A tyrosine stands out from a long helix of the target, with charged residues beside it and a strip of alanine, leucine and isoleucine running on along the following turns. The target is the insertion element IS150 protein InsJ-like helix-turn-helix domain-containing protein from Bacilli, and its partner here is a 65-residue minibinder with four helices.

Target sequence: MNKGRKTTWKERIEIVQFTIANNLDYHKAETVYHVSYQQVYGWVRKYKANGPEALRDRRGHTLKSKPKESLTEEENYKLRIKELEERNQYLEAENGLIKKLKEIERRNRPV

Starting binder: MDERIVRVLREADPETAVELLERMFRLARALGIEVDPERLFRRLRERGGGSPVELAEVFFEEVEQ

Predicted structure:
Amino acid sequence: MNKGRKTTWKERIEIVQFTIANNLDYHKAETVYHVSYQQVYGWVRKYKANGPEALRDRRGHTLKSKPKESLTEEENYKLRIKELEERNQYLEAENGLIKKLKEIERRNRPV
Amino acid sequence: MDERIVRVLREADPETAVELLERMFRLARALGIEVDPERLFRRLRERGGGSPVELAEVFFEEVEQ
């Protein structure tokens, strides 16, 4: 088992981005960068939660905690509307991504 | 790059941005668009960035060249 090693903030970002680009192959990242599986998994989780800044050496937790205090019904509905709007924006981005990648694929394909 | 993609990658929660990035790499692979992750990473390091939007920018530079 790889014990892990000391890393810099830039190294952790690099390792996470490599892992994302390799379809979340944590084992490949472990082998290439000589870090532990648990280190890579943890850094990817932190990056997903709070971006590259979450990978700094910080005291205390860096995960976002949304307030889950009791909300009025109106506040709950407004929150749900916002969540649906964000989902719609994501789906529009995904459709643009699909269209663009198909255009690139067609351009690269022989007739 | 599509402004809708940029908006999500810059403005959405990082989890959502990474989800879109994962989808991007999976779709590229499914379409047979060749991407060398080691070269992609080298370009990212040279730019000094670490954000989801920068990863996508370098990806499109690689596949459109």

That tyrosine is Y90, and the strip includes A93, L97, I98, L101 and I104. A second part of the site lies around target Q17 to N23 and Y47 to G51. The binder's helix 2 reaches both parts, with its other helices adding contacts around it.

Each trial makes one substitution in the best design so far. No affinity experiment backs these outcomes: they are computed, as are all the structures.

## Trial 1: L31→M

Which way, if any, does L31→M move binding to the target?

Result: Predicted binding stays about the same. Binder L31, in helix 2, rests against target L101, K102 and E105, and methionine reaches the same residues. One flexible hydrophobic chain seems to stand in for a branched one without adding much, so leucine stays.

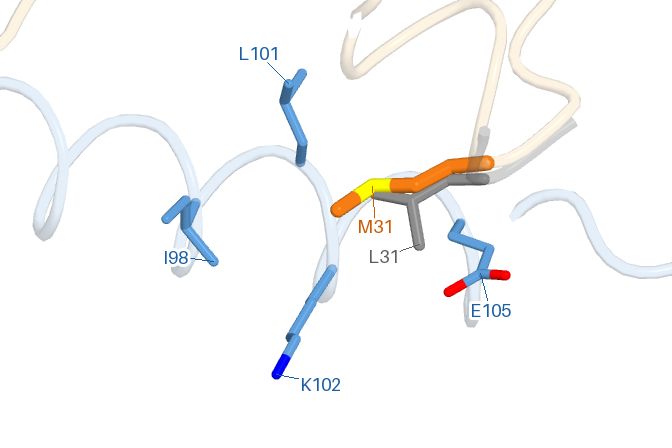
L31→M, with the old side chain in gray, the new one in orange, and target I98, L101, K102 and E105 in blue. These views use one predicted model apiece and draw its polar contacts as dashes; the discussion ignores those that don't recur across predictions.

## Trial 2: E19→K

Would you expect E19→K to destabilise the complex?

Result: No, its predicted stability hardly changes. In helix 2, binder E19 forms a salt bridge with target R87 and lies against Y90. Lysine keeps the tyrosine contact but brings a positive charge close to the arginine. The contacts do not explain why this reversal is tolerated. Glutamate is retained.

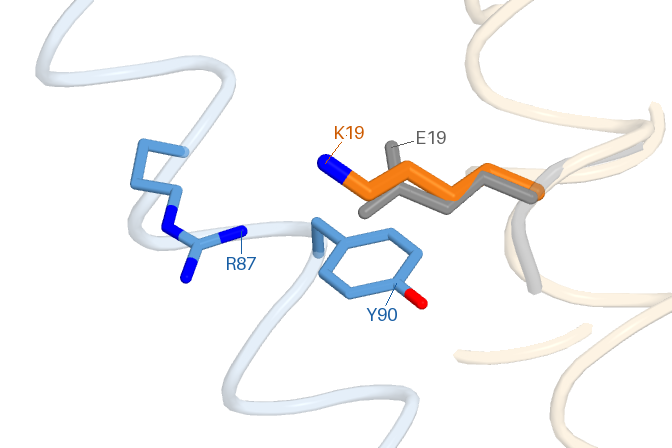
E19→K beside target R87 and Y90.

## Trial 3: L21→Y

Does L21→Y affect how well the binder holds the target?

Result: It doesn't appear to in the prediction. Binder L21, in helix 2, only grazes target I20, whereas the larger tyrosine settles against Q17, I20 and Y47. Other contacts come and go, and binder E15 loses its backbone hydrogen bond with target K48. Gains and losses may cancel, and the substitution is not kept.

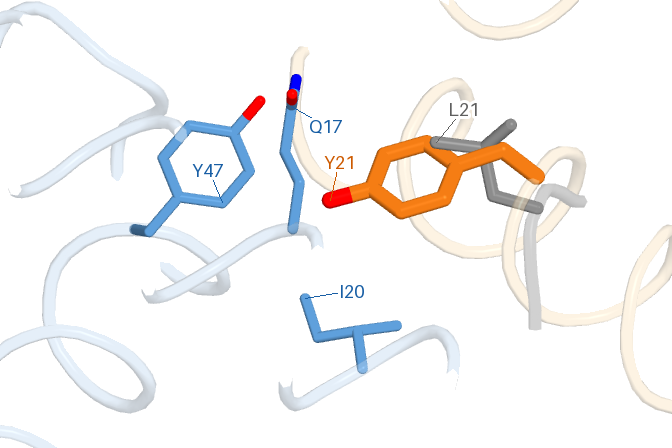
L21→Y with target Q17, I20 and Y47.

## Trial 4: E64→S

After E64→S, does the binder bind more or less avidly?

Result: Apparently neither; modelled binding looks unchanged. Binder E64, at the end of helix 4, makes a salt bridge with target K100 and touches I104. The short serine scarcely reaches either, which suggests that this ion pair at the tip of the chain is worth little. The starting design remains the best design so far.

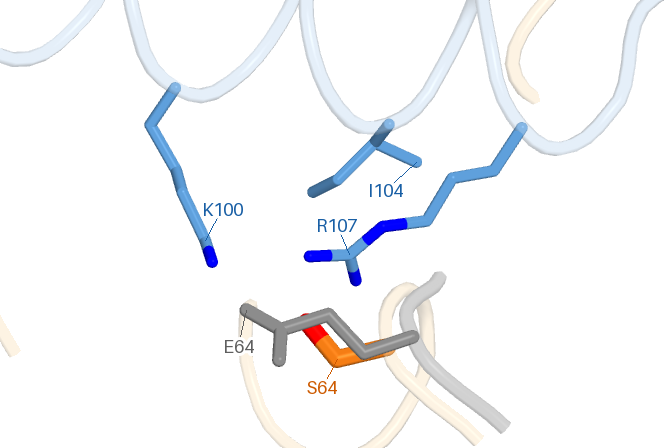
E64→S near target K100, I104 and R107.

## Trial 5: R7→N

In which direction does binding shift with R7→N?

Result: No real shift is predicted. Binder R7, in helix 1, just brushes target Q89, and asparagine has no lasting contact with the target. There seems to be little to lose at this position, and arginine stays.

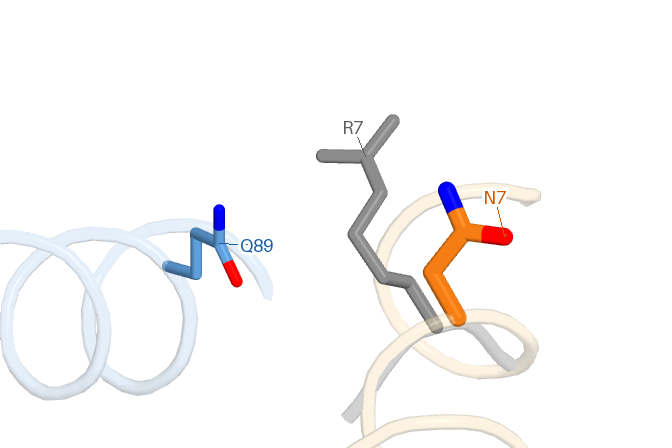
R7→N near target Q89.

## Trial 6: D2→T

Is D2→T likely to destabilise the complex?

Result: No, the complex is predicted to be stabilised. Binder D2, at the start of helix 1, hardly meets target G96, and threonine makes no consistent contact at all. Elsewhere, binder R4 gains a salt bridge with target E92, and binder V63 meets target I104.

The benefit is probably indirect: removing a nearby negative charge may free R4 to pair with the target. The V63 contact is a weaker explanation, since it also appears with L31→M and L21→Y to no advantage. T2 is carried forward in the best design so far.

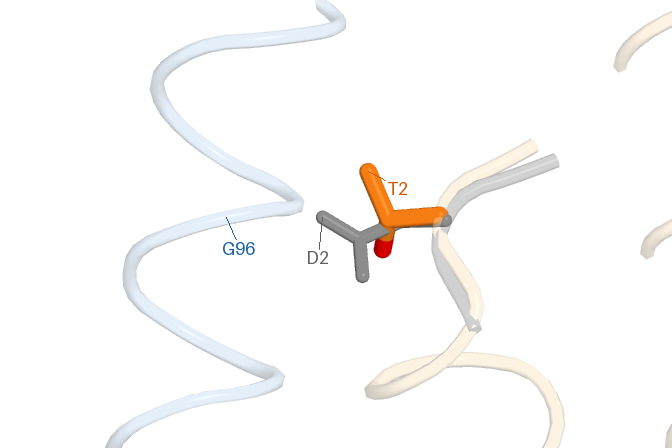
D2→T near target G96.

## Trial 7: I33→W

Does I33→W make a difference to binding?

Result: It seems to: predicted binding weakens sharply. Binder I33 sits in the loop after helix 2, tucked against target L101 and E105. The tryptophan variant cannot be placed reliably on the target, so there are no new contacts to read. Its double ring may be too bulky for a space that suits isoleucine, and it is dropped.

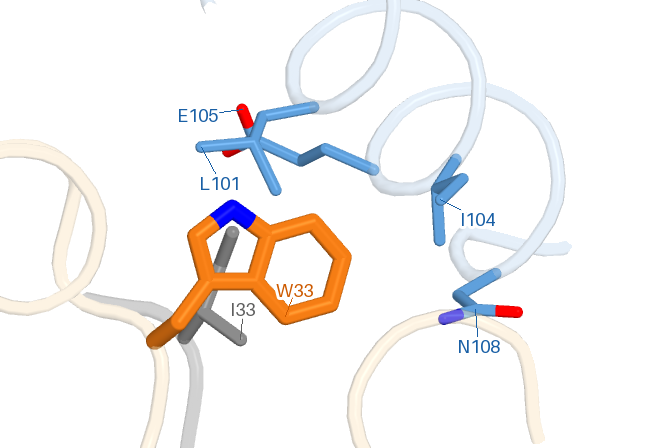
I33→W with target L101, I104, E105 and N108.

## Trial 8: R23→L

Is binding more or less avid after R23→L?

Result: Far less avid, by prediction. From helix 2, binder R23 lies along target E94 and forms a salt bridge with it. Leucine has neither the charge nor the reach for this, and the variant has no dependable binding position. The ion pair may be an anchor, and arginine is kept.

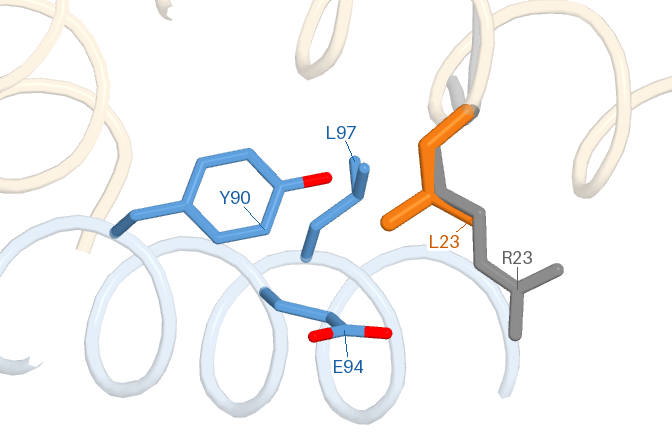
R23→L with target Y90, E94 and L97.

## Trial 9: R29→K

Which way does binding go with R29→K?

Result: Downward: predicted binding deteriorates. Binder R29, in helix 2, donates a hydrogen bond to target N23, which lysine only skims. Since the charge is conserved, the loss probably reflects arginine's extra length and broad hydrogen-bonding head. R29 stays.

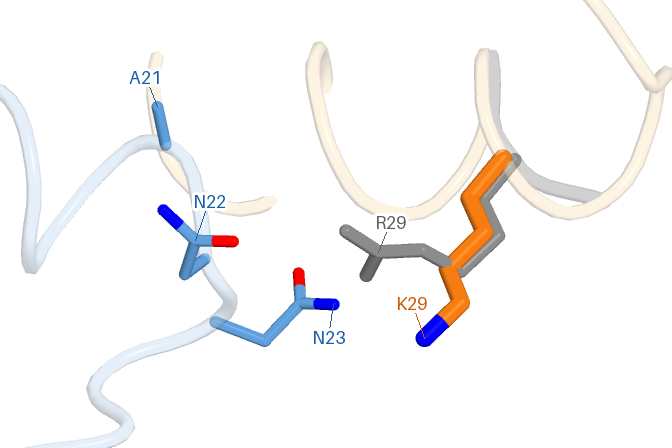
R29→K beside target A21, N22 and N23.

## Trial 10: E19→M

Would E19→M destabilise the complex?

Result: Yes, the modelled complex is less stable. In the best design so far, binder E19 leans on target Y90, although its earlier salt bridge is not evident. Methionine leans on the same ring, so the contacts leave the decline unexplained. The substitution is set aside.

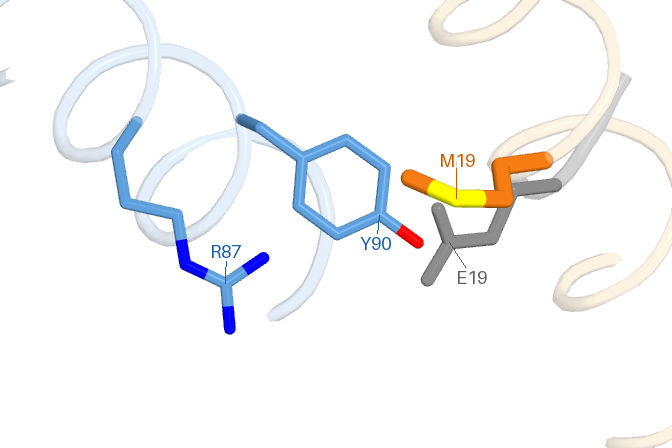
E19→M beside target R87 and Y90.

## Trial 11: F60→L

Does F60→L alter binding to the target?

Result: It seems to: computed binding is much weaker. Binder F60, in helix 4, spreads across target L97, K100, L101 and I104, while leucine retains only K100. Binder R4 and I5 also lose target A93, and binder L27 loses target L97. The broad ring appears to seat the binder on the hydrophobic strip in a way the smaller leucine cannot. Phenylalanine stays.

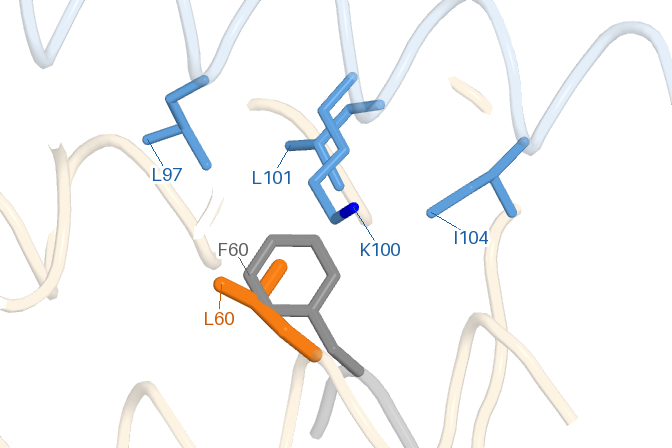
F60→L with target L97, K100, L101 and I104.

## Trial 12: P14→Q

With P14→Q, does the binder hold on more or less avidly?

Result: Much less avidly, the prediction suggests. Binder P14 begins helix 2, against target K48, N50 and G51. Glutamine keeps these neighbours and adds A49. Despite some gains elsewhere, binder R4 no longer nestles against target E92 and A93, and binder R29 loses its hydrogen bond to target N23. Proline's rigid ring may help set the angle of the whole binder, and it is retained.

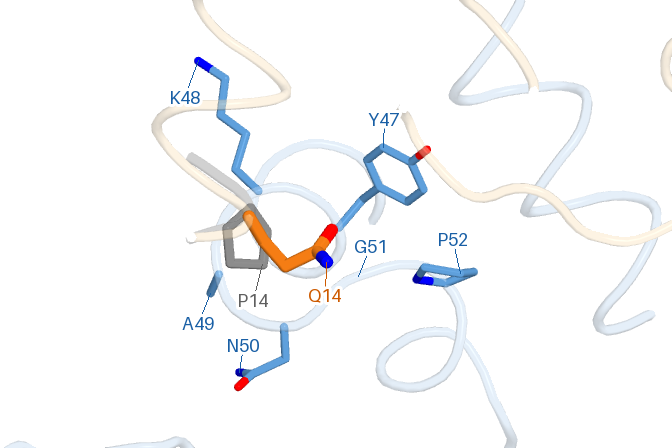
P14→Q beside the target stretch from Y47 to P52.

## Trial 13: E22→A

What direction does binding take with E22→A?

Result: Upward: predicted binding improves. Binder E22, in helix 2, touches target L24, whereas alanine merely grazes I20. Binder D13 now meets target E86 and forms a backbone hydrogen bond to it, and binder P37 reaches target N22. In exchange, binder V8 leaves target A93, binder L20 leaves target E94, and binder R29 gives up its bond to target N23.

Alanine contributes little contact itself, so trimming a long, charged side chain may let the surfaces settle together differently. A22 joins T2 in the best design so far.

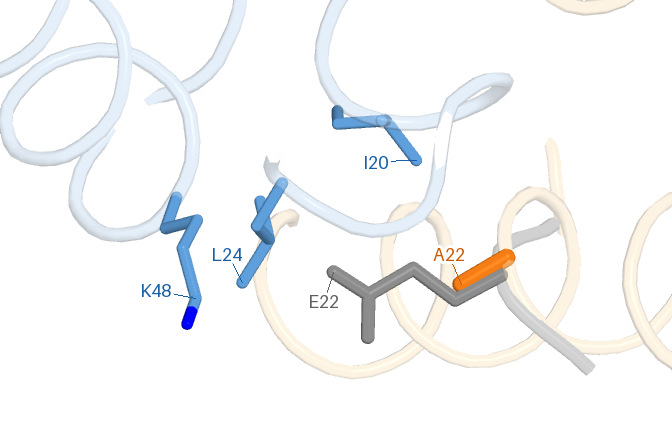
E22→A with target I20, L24 and K48.

## Trial 14: R29→Y

Should we expect R29→Y to destabilise the complex?

Result: Yes, and the predicted loss is large. Binder R29 now donates its hydrogen bond to the backbone of target A21. With tyrosine, no trustworthy arrangement of the complex emerges. Together with the lysine result, this suggests that arginine's reach and bonding geometry suit this edge of the site. Arginine stays.

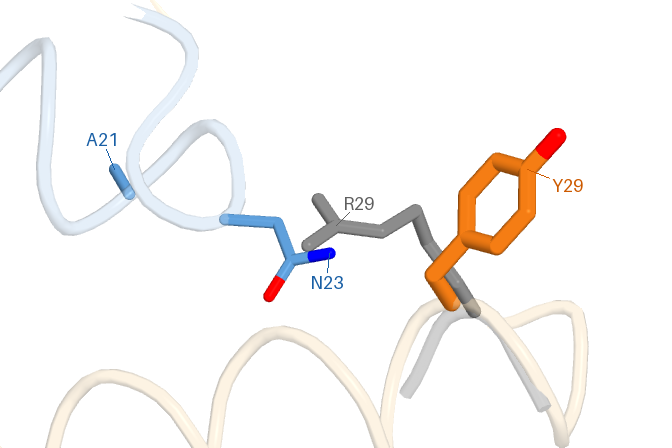
R29→Y near target A21 and N23.

## Trial 15: F60→R

Does F60→R have any effect on binding?

Result: It seems to: modelled binding falls steeply. In the best design so far, binder F60 presses on target L97, and the arginine variant has no reliable placement. A charged group is probably unwelcome on the hydrophobic strip, especially near the positive target K100. Phenylalanine is kept again.

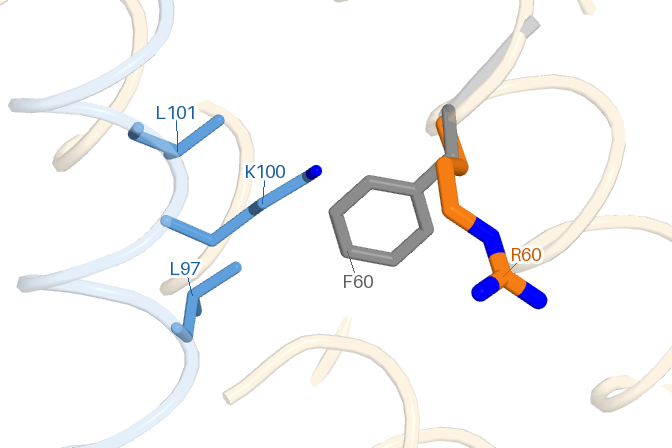
R60 of the F60→R variant, laid onto the earlier design's pose, with target L97, K100 and L101.

## Trial 16: R23→E

Does R23→E leave binding more or less avid?

Result: Far less avid, as computed. Glutamate removes the salt bridge from binder R23 to target E94 and would put two negative charges face to face, though the variant's binding position is uncertain. Both neutral and acidic replacements fare badly, which points to the lost arginine pairing as the shared cause. R23 remains.

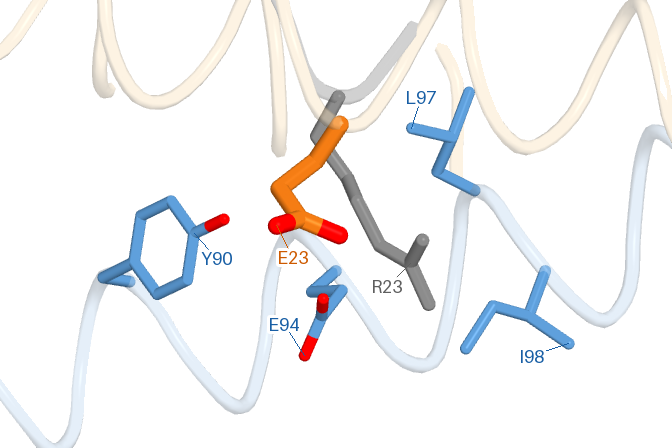
The R23→E variant, laid onto the earlier design's pose, with target Y90, E94, L97 and I98.

## Trial 17: E19→Q

Which way, if at all, does E19→Q change binding?

Result: Downward: predicted binding deteriorates greatly. At this stage binder E19 again pairs with target R87 while resting on Y90. Glutamine loses the salt bridge and most of the ring contact. Among other shifts, binder D13 parts from target E86.

It is tempting to blame the missing charge, but lysine is tolerated here in the starting design. The position may matter more after the intervening substitutions, although no trial tests that directly. Glutamate stays.

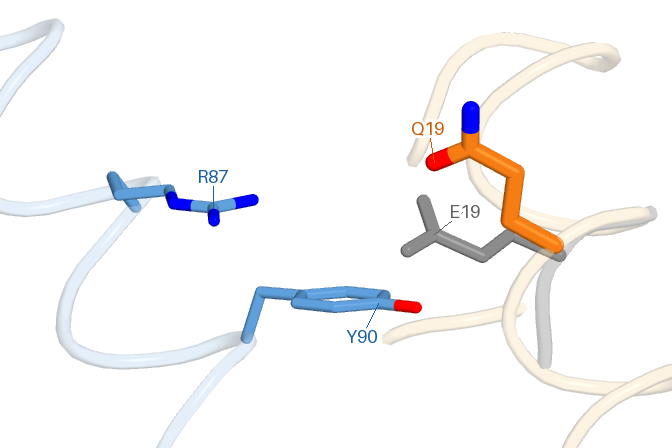
E19→Q beside target R87 and Y90.

## Trial 18: D13→L

Would you expect D13→L to destabilise the complex?

Result: Yes, severely, according to the prediction. Binder D13, in the loop before helix 2, touches target E86 and makes a backbone hydrogen bond to it, despite their like charges. Leucine would remove that repulsion, yet the variant finds no convincing fit. Aspartate often caps the start of a helix, so its value may lie in shaping the local backbone. It is retained.

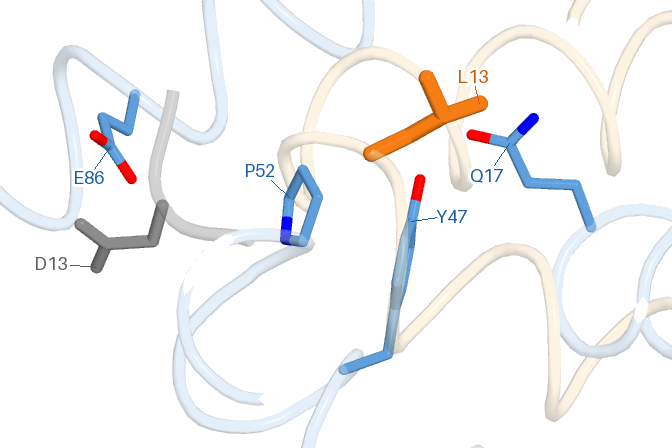
The D13→L variant, laid onto the earlier design's pose, with target Q17, Y47, P52 and E86.

## The final design

The best design overall comes from trial 13 and carries D2→T and E22→A. It is predicted to bind far better than the starting design, with a confidently modelled interface.

Final binder: MTERIVRVLREADPETAVELLARMFRLARALGIEVDPERLFRRLRERGGGSPVELAEVFFEEVEQ

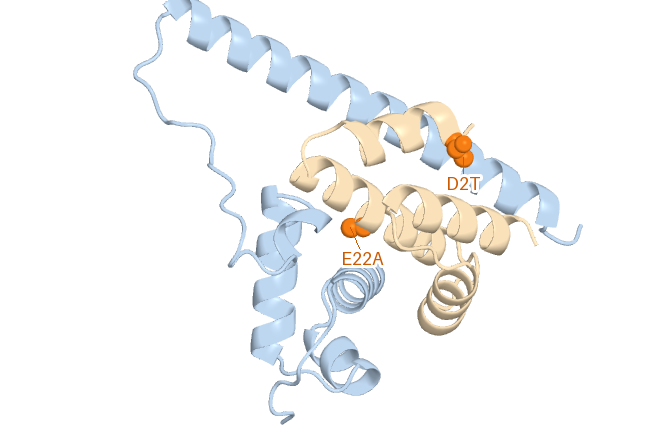
The final complex, with the target in pale blue, the binder in pale orange, and the side chains from D2→T and E22→A as orange spheres.

## What this target wants

Along the target's strip from A93 to I104, the predictions favor hydrophobic cover, supplied by binder I5, L20, M24, L27, L31, I33, F59, F60 and V63. Shape matters too: position 60 prefers phenylalanine to leucine or arginine, and position 33 prefers isoleucine to tryptophan, while position 31 accepts methionine.

Around that strip, they favor arginine at binder position 23, facing target E94, and at 29, within reach of target A21 or N23. Glutamate is the safest choice at binder position 19, beside target R87 and Y90, though lysine's early neutral result argues against a simple charge rule. The entrance to helix 2 does best with D13 and P14 intact.

Binder positions 7, 21 and 64 tolerate the substitutions tried. The predicted gains come from small, uncharged side chains replacing acids at positions 2 and 22, where the new residues hardly touch the target. Avoid extending that rule to every acid, since D13 and E19 can be costly to replace, and avoid trading away the anchoring arginines or the ring of F60.